A nanobody against the RNA polymerase subunit RPABC3

A protein surface that mixes acidic, basic and nonpolar side chains poses a problem of compensation: each polar group that a binder takes out of water needs a new partner. The site considered here spreads such a mixture over strands, loops and a little helix. It belongs to asterid RPABC3, a subunit shared by DNA-directed RNA polymerases I, II and III.

Target sequence: MAQLYFDDVIKVHEIDDKKYDKVSRIKAQSEELDMSLVLDVNTEIYPICVKDRFRMVLSKSLYPDGSAVTELNPQDQKKSLADKFEYVMHGLLYKMSEDTSGRDPSAEVYISFGGLQMMLKGNPTKIGKYNVDEKLFLLMRRL

Starting nanobody sequence: QVQLQESGGGLVQPGGSLRLSCAASGTTFGSRSSGWYRQAPGKERELVASIFGEDDTDYAESVEGRFTISRDNVKNTLYLQMNSLKPEDTAMYYCRDELSGSWGQGTQVTVSS

The predicted pose of the binder on its target:
Amino acid sequence: MAQLYFDDVIKVHEIDDKKYDKVSRIKAQSEELDMSLVLDVNTEIYPICVKDRFRMVLSKSLYPDGSAVTELNPQDQKKSLADKFEYVMHGLLYKMSEDTSGRDPSAEVYISFGGLQMMLKGNPTKIGKYNVDEKLFLLMRRL
Amino acid sequence: QVQLQESGGGLVQPGGSLRLSCAASGTTFGSRSSGWYRQAPGKERELVASIFGEDDTDYAESVEGRFTISRDNVKNTLYLQMNSLKPEDTAMYYCRDELSGSWGQGTQVTVSS
């Protein structure tokens, strides 16, 4: 499995579904990494409720060993990371920023999944692996 | 800072059993993904087993039914129980913390008569 950017359980504590048709904006907290997130989800196909818990993963590759499909075996069925998840989006990390104005410094990462937005916020020391212009998969599975 | 130490390897006869351990320091395994990999001479390192949470496990087809991955978060230790060992299981075995990408130094498993 390639190095993951995020791998934790998130718990939803707020949902805003009034502004967008078929899309909800959720606010959630990670259980072990002490990170918060705001995420747009297509809730027509993937319904979400407050207090729902998900395994959430951010990864550059869908293959556990980090490999890409090669021409030598384009039809080989390597086990895809997506096979263990219910909801998958592919997006672009387009912005990073730091907020040092409060009592606790924080860093923010912004990813767009074809217009569906994600902001991930946490301690700057835990955000160091993220880079602008990286393409990442978001994977979620209900627990 | 993150250190992983594998142990429990050795020489065993076909059909025998071994239990590998991986102790972590500088981090905790927690509930996130951890895995066991192996590398035979002249081959690429391959995933053997992975675990997320308490019981979300996945296994390579070649070891399914014979190997069991588990984790003890009190001891901060990852385990691989290997039963019904075959000569083809001979390899250096490594544990990995998938989020940090850290590897241990490995423990040798040799299955021969």

Residues are numbered sequentially along each chain, without an antibody numbering scheme. All structures and binding effects described here are inferred by computation, and none is measured. Each variant is made from the baseline, the best design so far, and compared with it.

(1) Against the target, glycine in place of Arg96 is predicted to make for a worse binder. This CDR3 arginine only brushes the target's Met1 and Ala2, yet the variant has no reliable pose. Those light contacts hardly explain the loss, though glycine may loosen the base of the loop. The starting design remains the baseline.

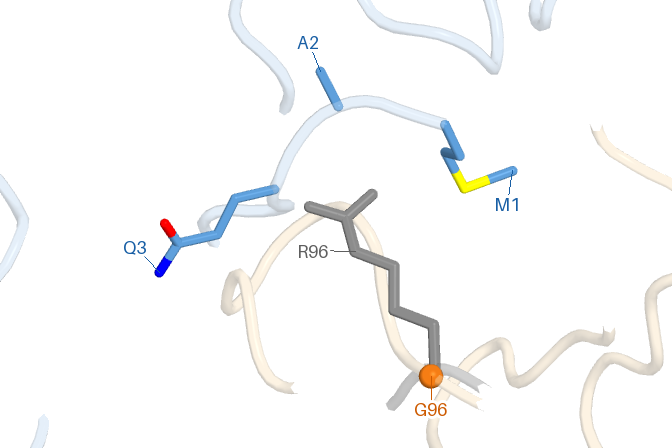
Glycine (new, orange) in place of Arg96 (old, gray), laid onto the earlier pose beside target Met1, Ala2 and Gln3 (blue). The close-ups each come from a single predicted structure, whose polar contacts are dashed; the description keeps to bonds found in a majority of the models.

(2) Carrying tyrosine in place of Ser33, methionine in place of Phe52, glycine in place of Asp56 and valine in place of Leu99, the binder is expected to attach far less firmly. In the baseline, Ser33 hydrogen-bonds to target Asp7 and Arg55, and Phe52 rests against the same pair. Asp56 forms salt bridges with target Lys84 and Arg141, while Leu99 lies against target Phe6 and Leu33. The variant cannot be placed with confidence, and all four swaps are dropped without any being singled out.

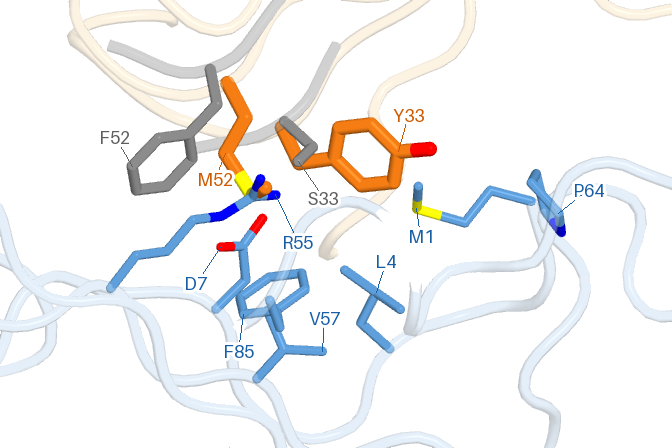
Methionine in place of Phe52 and tyrosine in place of Ser33, laid onto the earlier pose near target Asp7 and Arg55.

(3) For leucine in place of Thr57 and arginine in place of Leu99, the computed outcome is strongly negative for binding. Thr57 in CDR2 merely grazes target Lys84, whereas Leu99 meets the nonpolar target residues Phe6 and Leu33. Putting a charge there is plausibly the greater cost, but no dependable pose emerges to support this. The baseline stands.

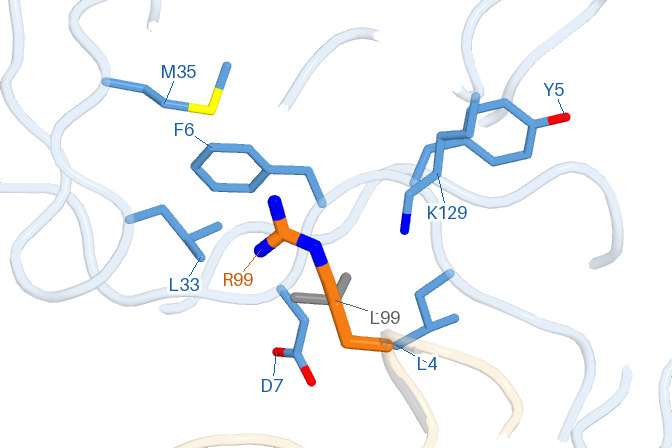
Arginine in place of Leu99, laid onto the earlier pose near target Phe6, Leu33 and Lys129.

(4) Introduced together, tyrosine in place of Arg96 and proline in place of Glu98 are a predicted improvement for binding. Tyr96 packs against target Ala2, which arginine only brushed. Pro98 keeps the glutamate's packing against target Leu4 and adds a hydrogen bond between their backbones. Proline restricts its own backbone and may hold CDR3 ready for this pairing, although the credit belongs to the two swaps jointly. This variant becomes the baseline.

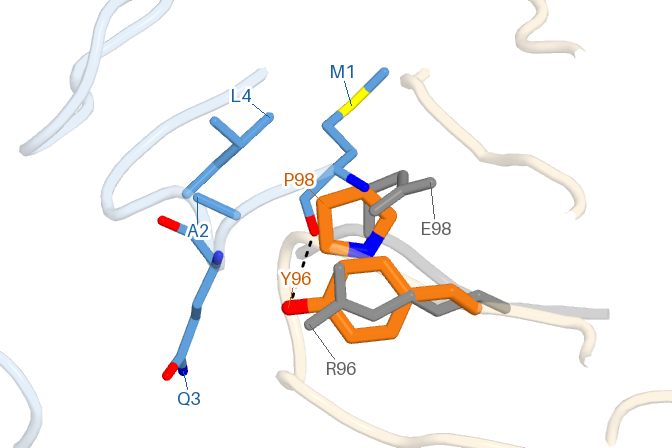
Proline in place of Glu98 and tyrosine in place of Arg96, with target Met1 through Leu4.

(5) Lysine in place of Arg32 and aspartate in place of Ser100 make for a worse binder in the model. Arg32 in CDR1 lies against target Asp7, while lysine only skims Asp7 and Glu32. Binder position 100 stays in faint contact with target Gln3. Arginine's flat guanidinium group may offer more than charge alone, but the added aspartate could also matter. Neither swap is kept.

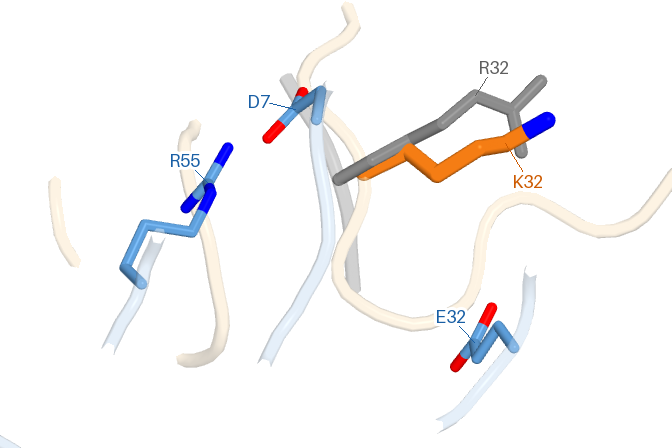
Lysine in place of Arg32, with target Asp7, Glu32 and Arg55.

(6) With threonine in place of both Tyr96 and Pro98, isoleucine in place of Leu99 and methionine in place of Gly101, the binder is predicted to attach much less firmly. The first three baseline residues engage target Ala2, Leu4, Phe6, Leu33 and Lys129, and Gly101 grazes target Gln3. Three beta-branched side chains close together might reshape CDR3, but the variant's pose is too uncertain to tell. The baseline is retained.

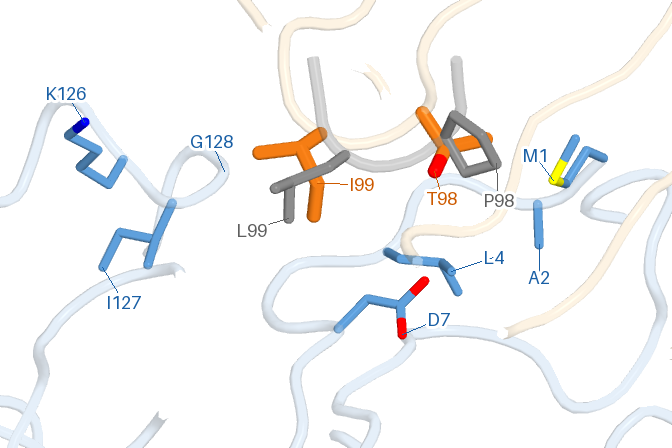
Isoleucine in place of Leu99 and threonine in place of Pro98, with target residues including Ala2, Leu4 and Asp7.

(7) Computed against the baseline, glutamine in place of Ser100 is roughly flat for binding. Either side chain makes only glancing contact with target Gln3, so the longer amide apparently finds no useful partner. Serine stays.

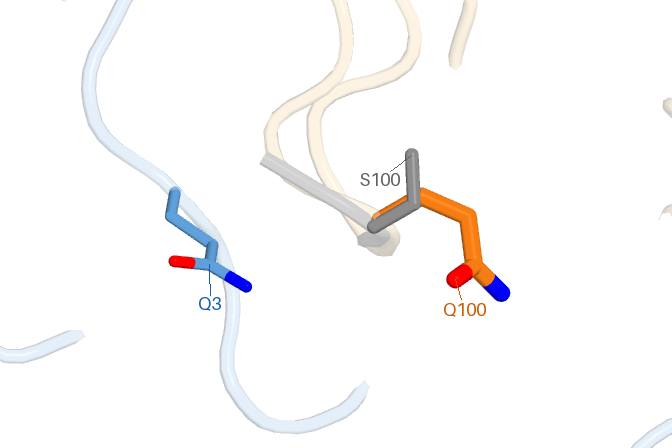
Glutamine in place of Ser100, beside target Gln3.

(8) Introduced into CDR2, leucine in place of Phe52 is a modelled improvement for binding. In the current baseline the phenylalanine scarcely reaches target Arg141. Leucine packs against target Phe85, and the binder's Asp56 gains packing against target Lys84. A smaller, branched hydrocarbon may let the loop settle closer than a rigid ring does. Leu52 joins the baseline.

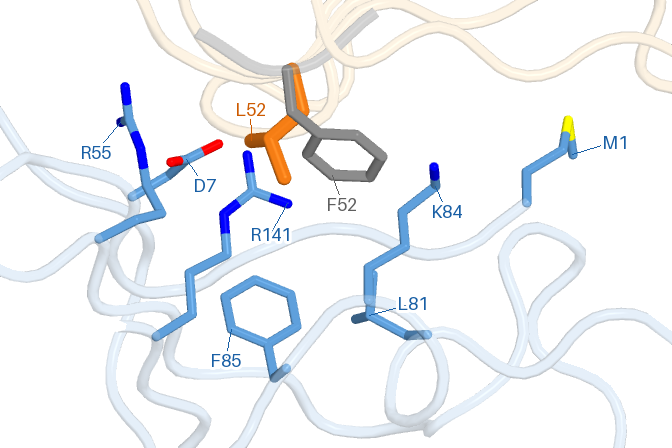
Leucine in place of Phe52, with target Lys84, Phe85 and Arg141.

(9) Against the target, arginine in place of Leu52, asparagine in place of Asp56, isoleucine in place of Thr57 and serine in place of Leu99 are expected to make for a far worse binder. The swaps remove the leucines that meet target Phe85, Phe6 and Leu33, along with the charge that pairs with target Lys84 and Arg141. Thr57 has little contact to lose. Any of these changes could contribute, and no credible pose results. None is adopted.

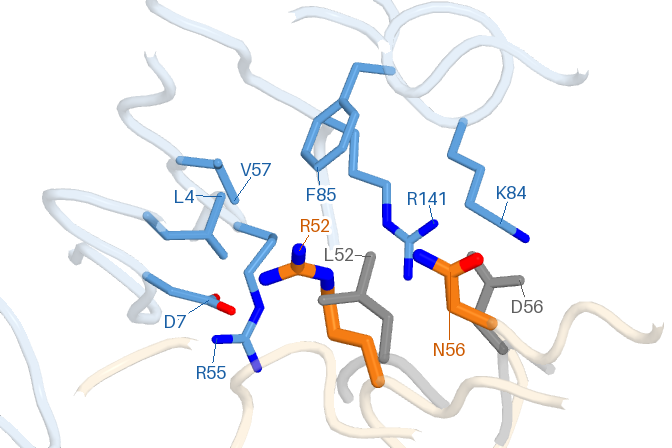
Arginine in place of Leu52 and asparagine in place of Asp56, laid onto the earlier pose near target Lys84, Phe85 and Arg141.

(10) Carrying tyrosine in place of Arg32 and phenylalanine in place of Tyr96, the binder is predicted to hold far less firmly. It gives up a positive side chain lying against target Asp7, and a hydroxyl on a ring that brushes the target's first three residues. The arginine's loss is a reasonable suspect, as in variant 5, but it is not isolated and the new pose is unresolved. The baseline is unchanged.

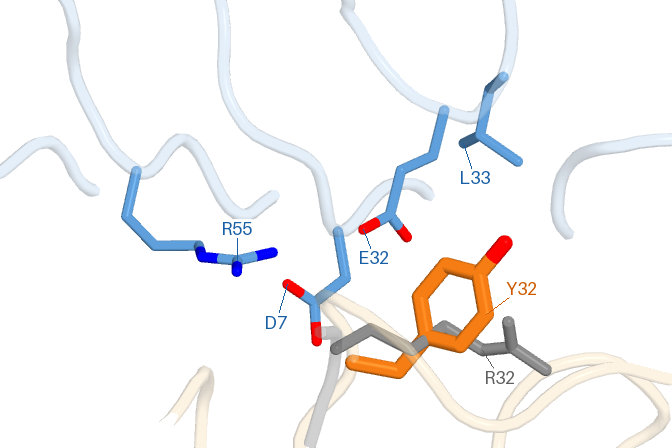
Tyrosine in place of Arg32, laid onto the earlier pose near target Asp7, Glu32 and Arg55.

(11) For tyrosine in place of Asp58, the computed outcome is strongly negative for binding. The CDR2 aspartate forms a salt bridge with target Lys79 and rests against Lys84. Tyrosine packs against both lysines and target Pro64, while the binder's Glu64 takes over the bridge. However, binder Ser31 loses its hydrogen bonds to target Glu32, and Asp56 its bridge to target Lys84. The added packing seems a poor exchange for these polar links, and Asp58 stays.

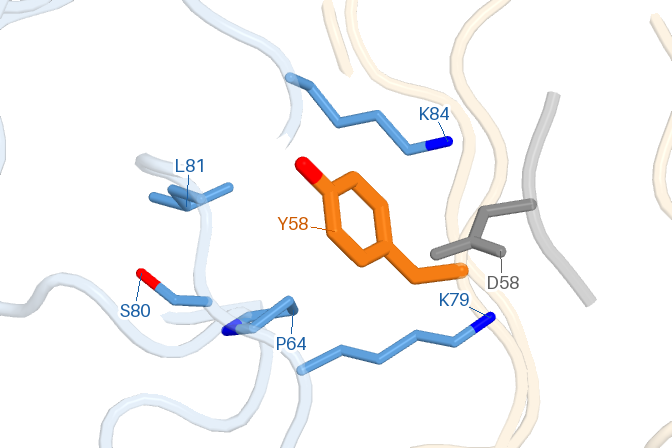
Tyrosine in place of Asp58, with target Pro64, Lys79 and Lys84.

(12) Introduced alone, glutamine in place of Tyr96 is a predicted setback for binding. Tyrosine lightly touches target Met1, Ala2 and Gln3, and glutamine just Met1 and Ala2. So small a difference leaves the result largely unexplained. The baseline keeps tyrosine.

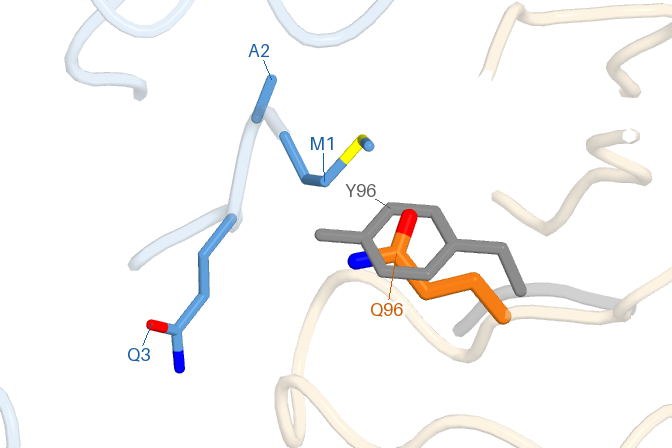
Glutamine in place of Tyr96, with target Met1, Ala2 and Gln3.

(13) Phenylalanine in place of Asp56, lysine in place of Tyr59, tryptophan in place of Leu99 and leucine in place of Ser100 make for a much worse binder by computation. Phenylalanine cannot supply the salt bridges to target Lys84 and Arg141, and tryptophan may fit poorly against target Phe6 and Leu33. Tyr59 and Ser100 have only marginal contacts, with target Lys79 and Gln3 respectively. The variant lacks a trustworthy pose and is set aside.

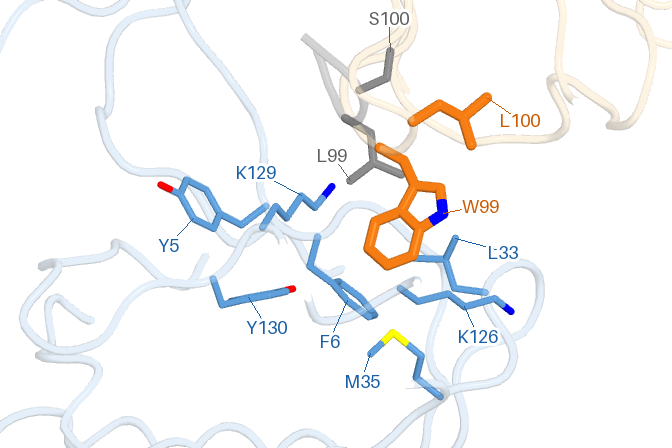
Tryptophan in place of Leu99 and leucine in place of Ser100, with target Phe6, Leu33 and Lys129.

(14) Carrying threonine in place of Ser31, glutamine in place of Glu54, phenylalanine in place of Tyr59 and glutamine in place of Tyr96, the binder is expected to attach more firmly. Thr31 preserves serine's hydrogen bonds to target Glu32 and Arg55 and, with its extra methyl group, also packs against Glu32. Position 54 still has no steady contact, and position 59 still grazes target Lys79. Gln96 now packs against target Met1 and hydrogen-bonds to its backbone. Binder Leu99 gains a backbone hydrogen bond to target Gln3 and packing against Leu4, while framework Tyr37 loses its bond to the backbone of target Pro64. Since Gln96 alone fares worse in variant 12, its companions may either alter its setting or outweigh its cost. All four swaps enter the baseline.

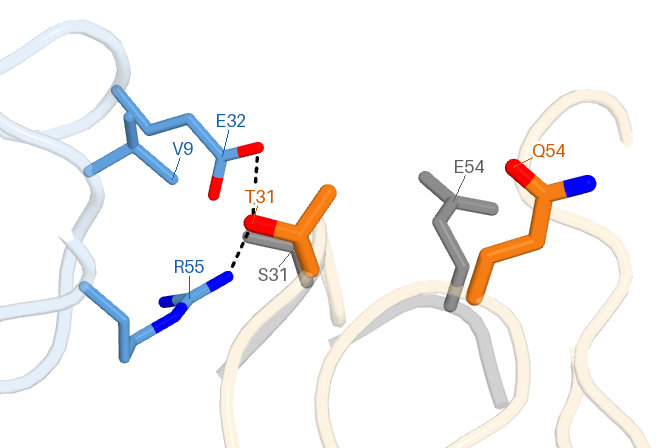
Threonine in place of Ser31 and glutamine in place of Glu54, with target Val9, Glu32 and Arg55.

(15) Computed against this baseline, isoleucine in place of Arg32 with valine in place of Thr57 is strongly negative for binding. Arg32 rests against target Asp7, whereas Thr57 hardly reaches target Lys84. Facing a carboxylate with hydrocarbon is the likelier penalty, though the paired swaps and an uncertain pose leave this open. Both are discarded.

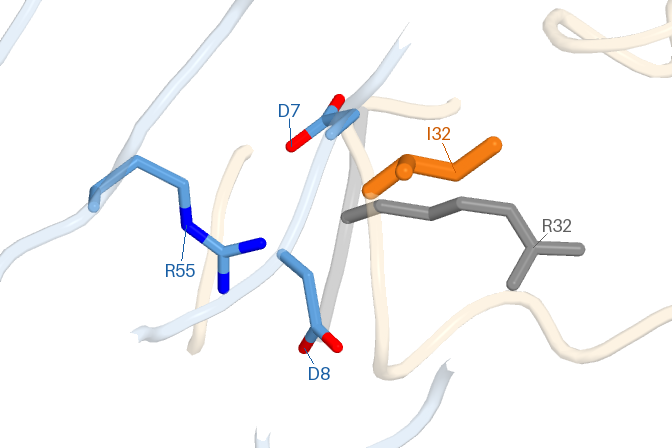
Isoleucine in place of Arg32, laid onto the earlier pose near target Asp7, Asp8 and Arg55.

The best design overall is variant 14, which differs from the start by Thr31, Leu52, Gln54, Phe59, Gln96 and Pro98. It is predicted to bind far better than the starting nanobody, and its interface is modelled with moderate confidence.

Final sequence: QVQLQESGGGLVQPGGSLRLSCAASGTTFGTRSSGWYRQAPGKERELVASILGQDDTDFAESVEGRFTISRDNVKNTLYLQMNSLKPEDTAMYYCQDPLSGSWGQGTQVTVSS

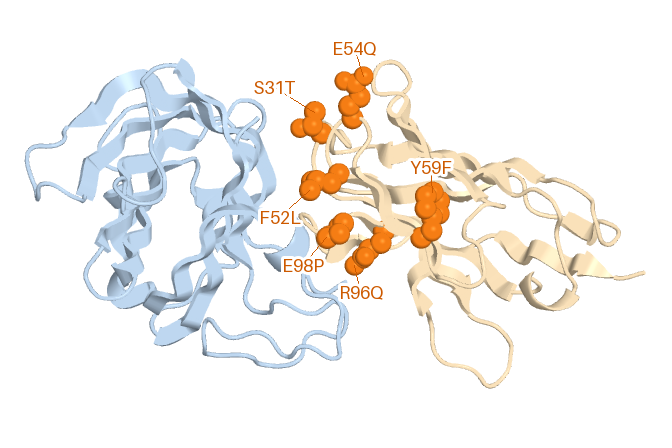
The whole final complex, with the target pale blue, the binder pale orange and side chains that differ from the start as orange spheres.

For this target, the predictions favor a CDR3 that follows the amino terminus. Gln96, in the company of the other final swaps, meets target Met1, as does framework Tyr37. Pro98 pairs with the backbone of target Leu4, and Leu99 supplies a medium-sized hydrophobic side chain against target Leu4, Phe6 and Leu33. Position 100 accepts either serine or glutamine.

In CDR1 they favor small hydroxyl-bearing residues at 31 and 33 for hydrogen bonds to target Glu32, Arg55 and Asp7, with Arg32 beside Asp7. In CDR2 they favor leucine at 52, which finally rests against target Arg55, and carboxylates at 56 and 58 facing the target's basic patch around Lys84 and Arg141.

Single swaps argue against tyrosine at 58 and glycine at 96. Replacing Arg32, Asp56 or Leu99 also looks best avoided: every variant that does so is predicted to bind worse, although each carries other swaps as well.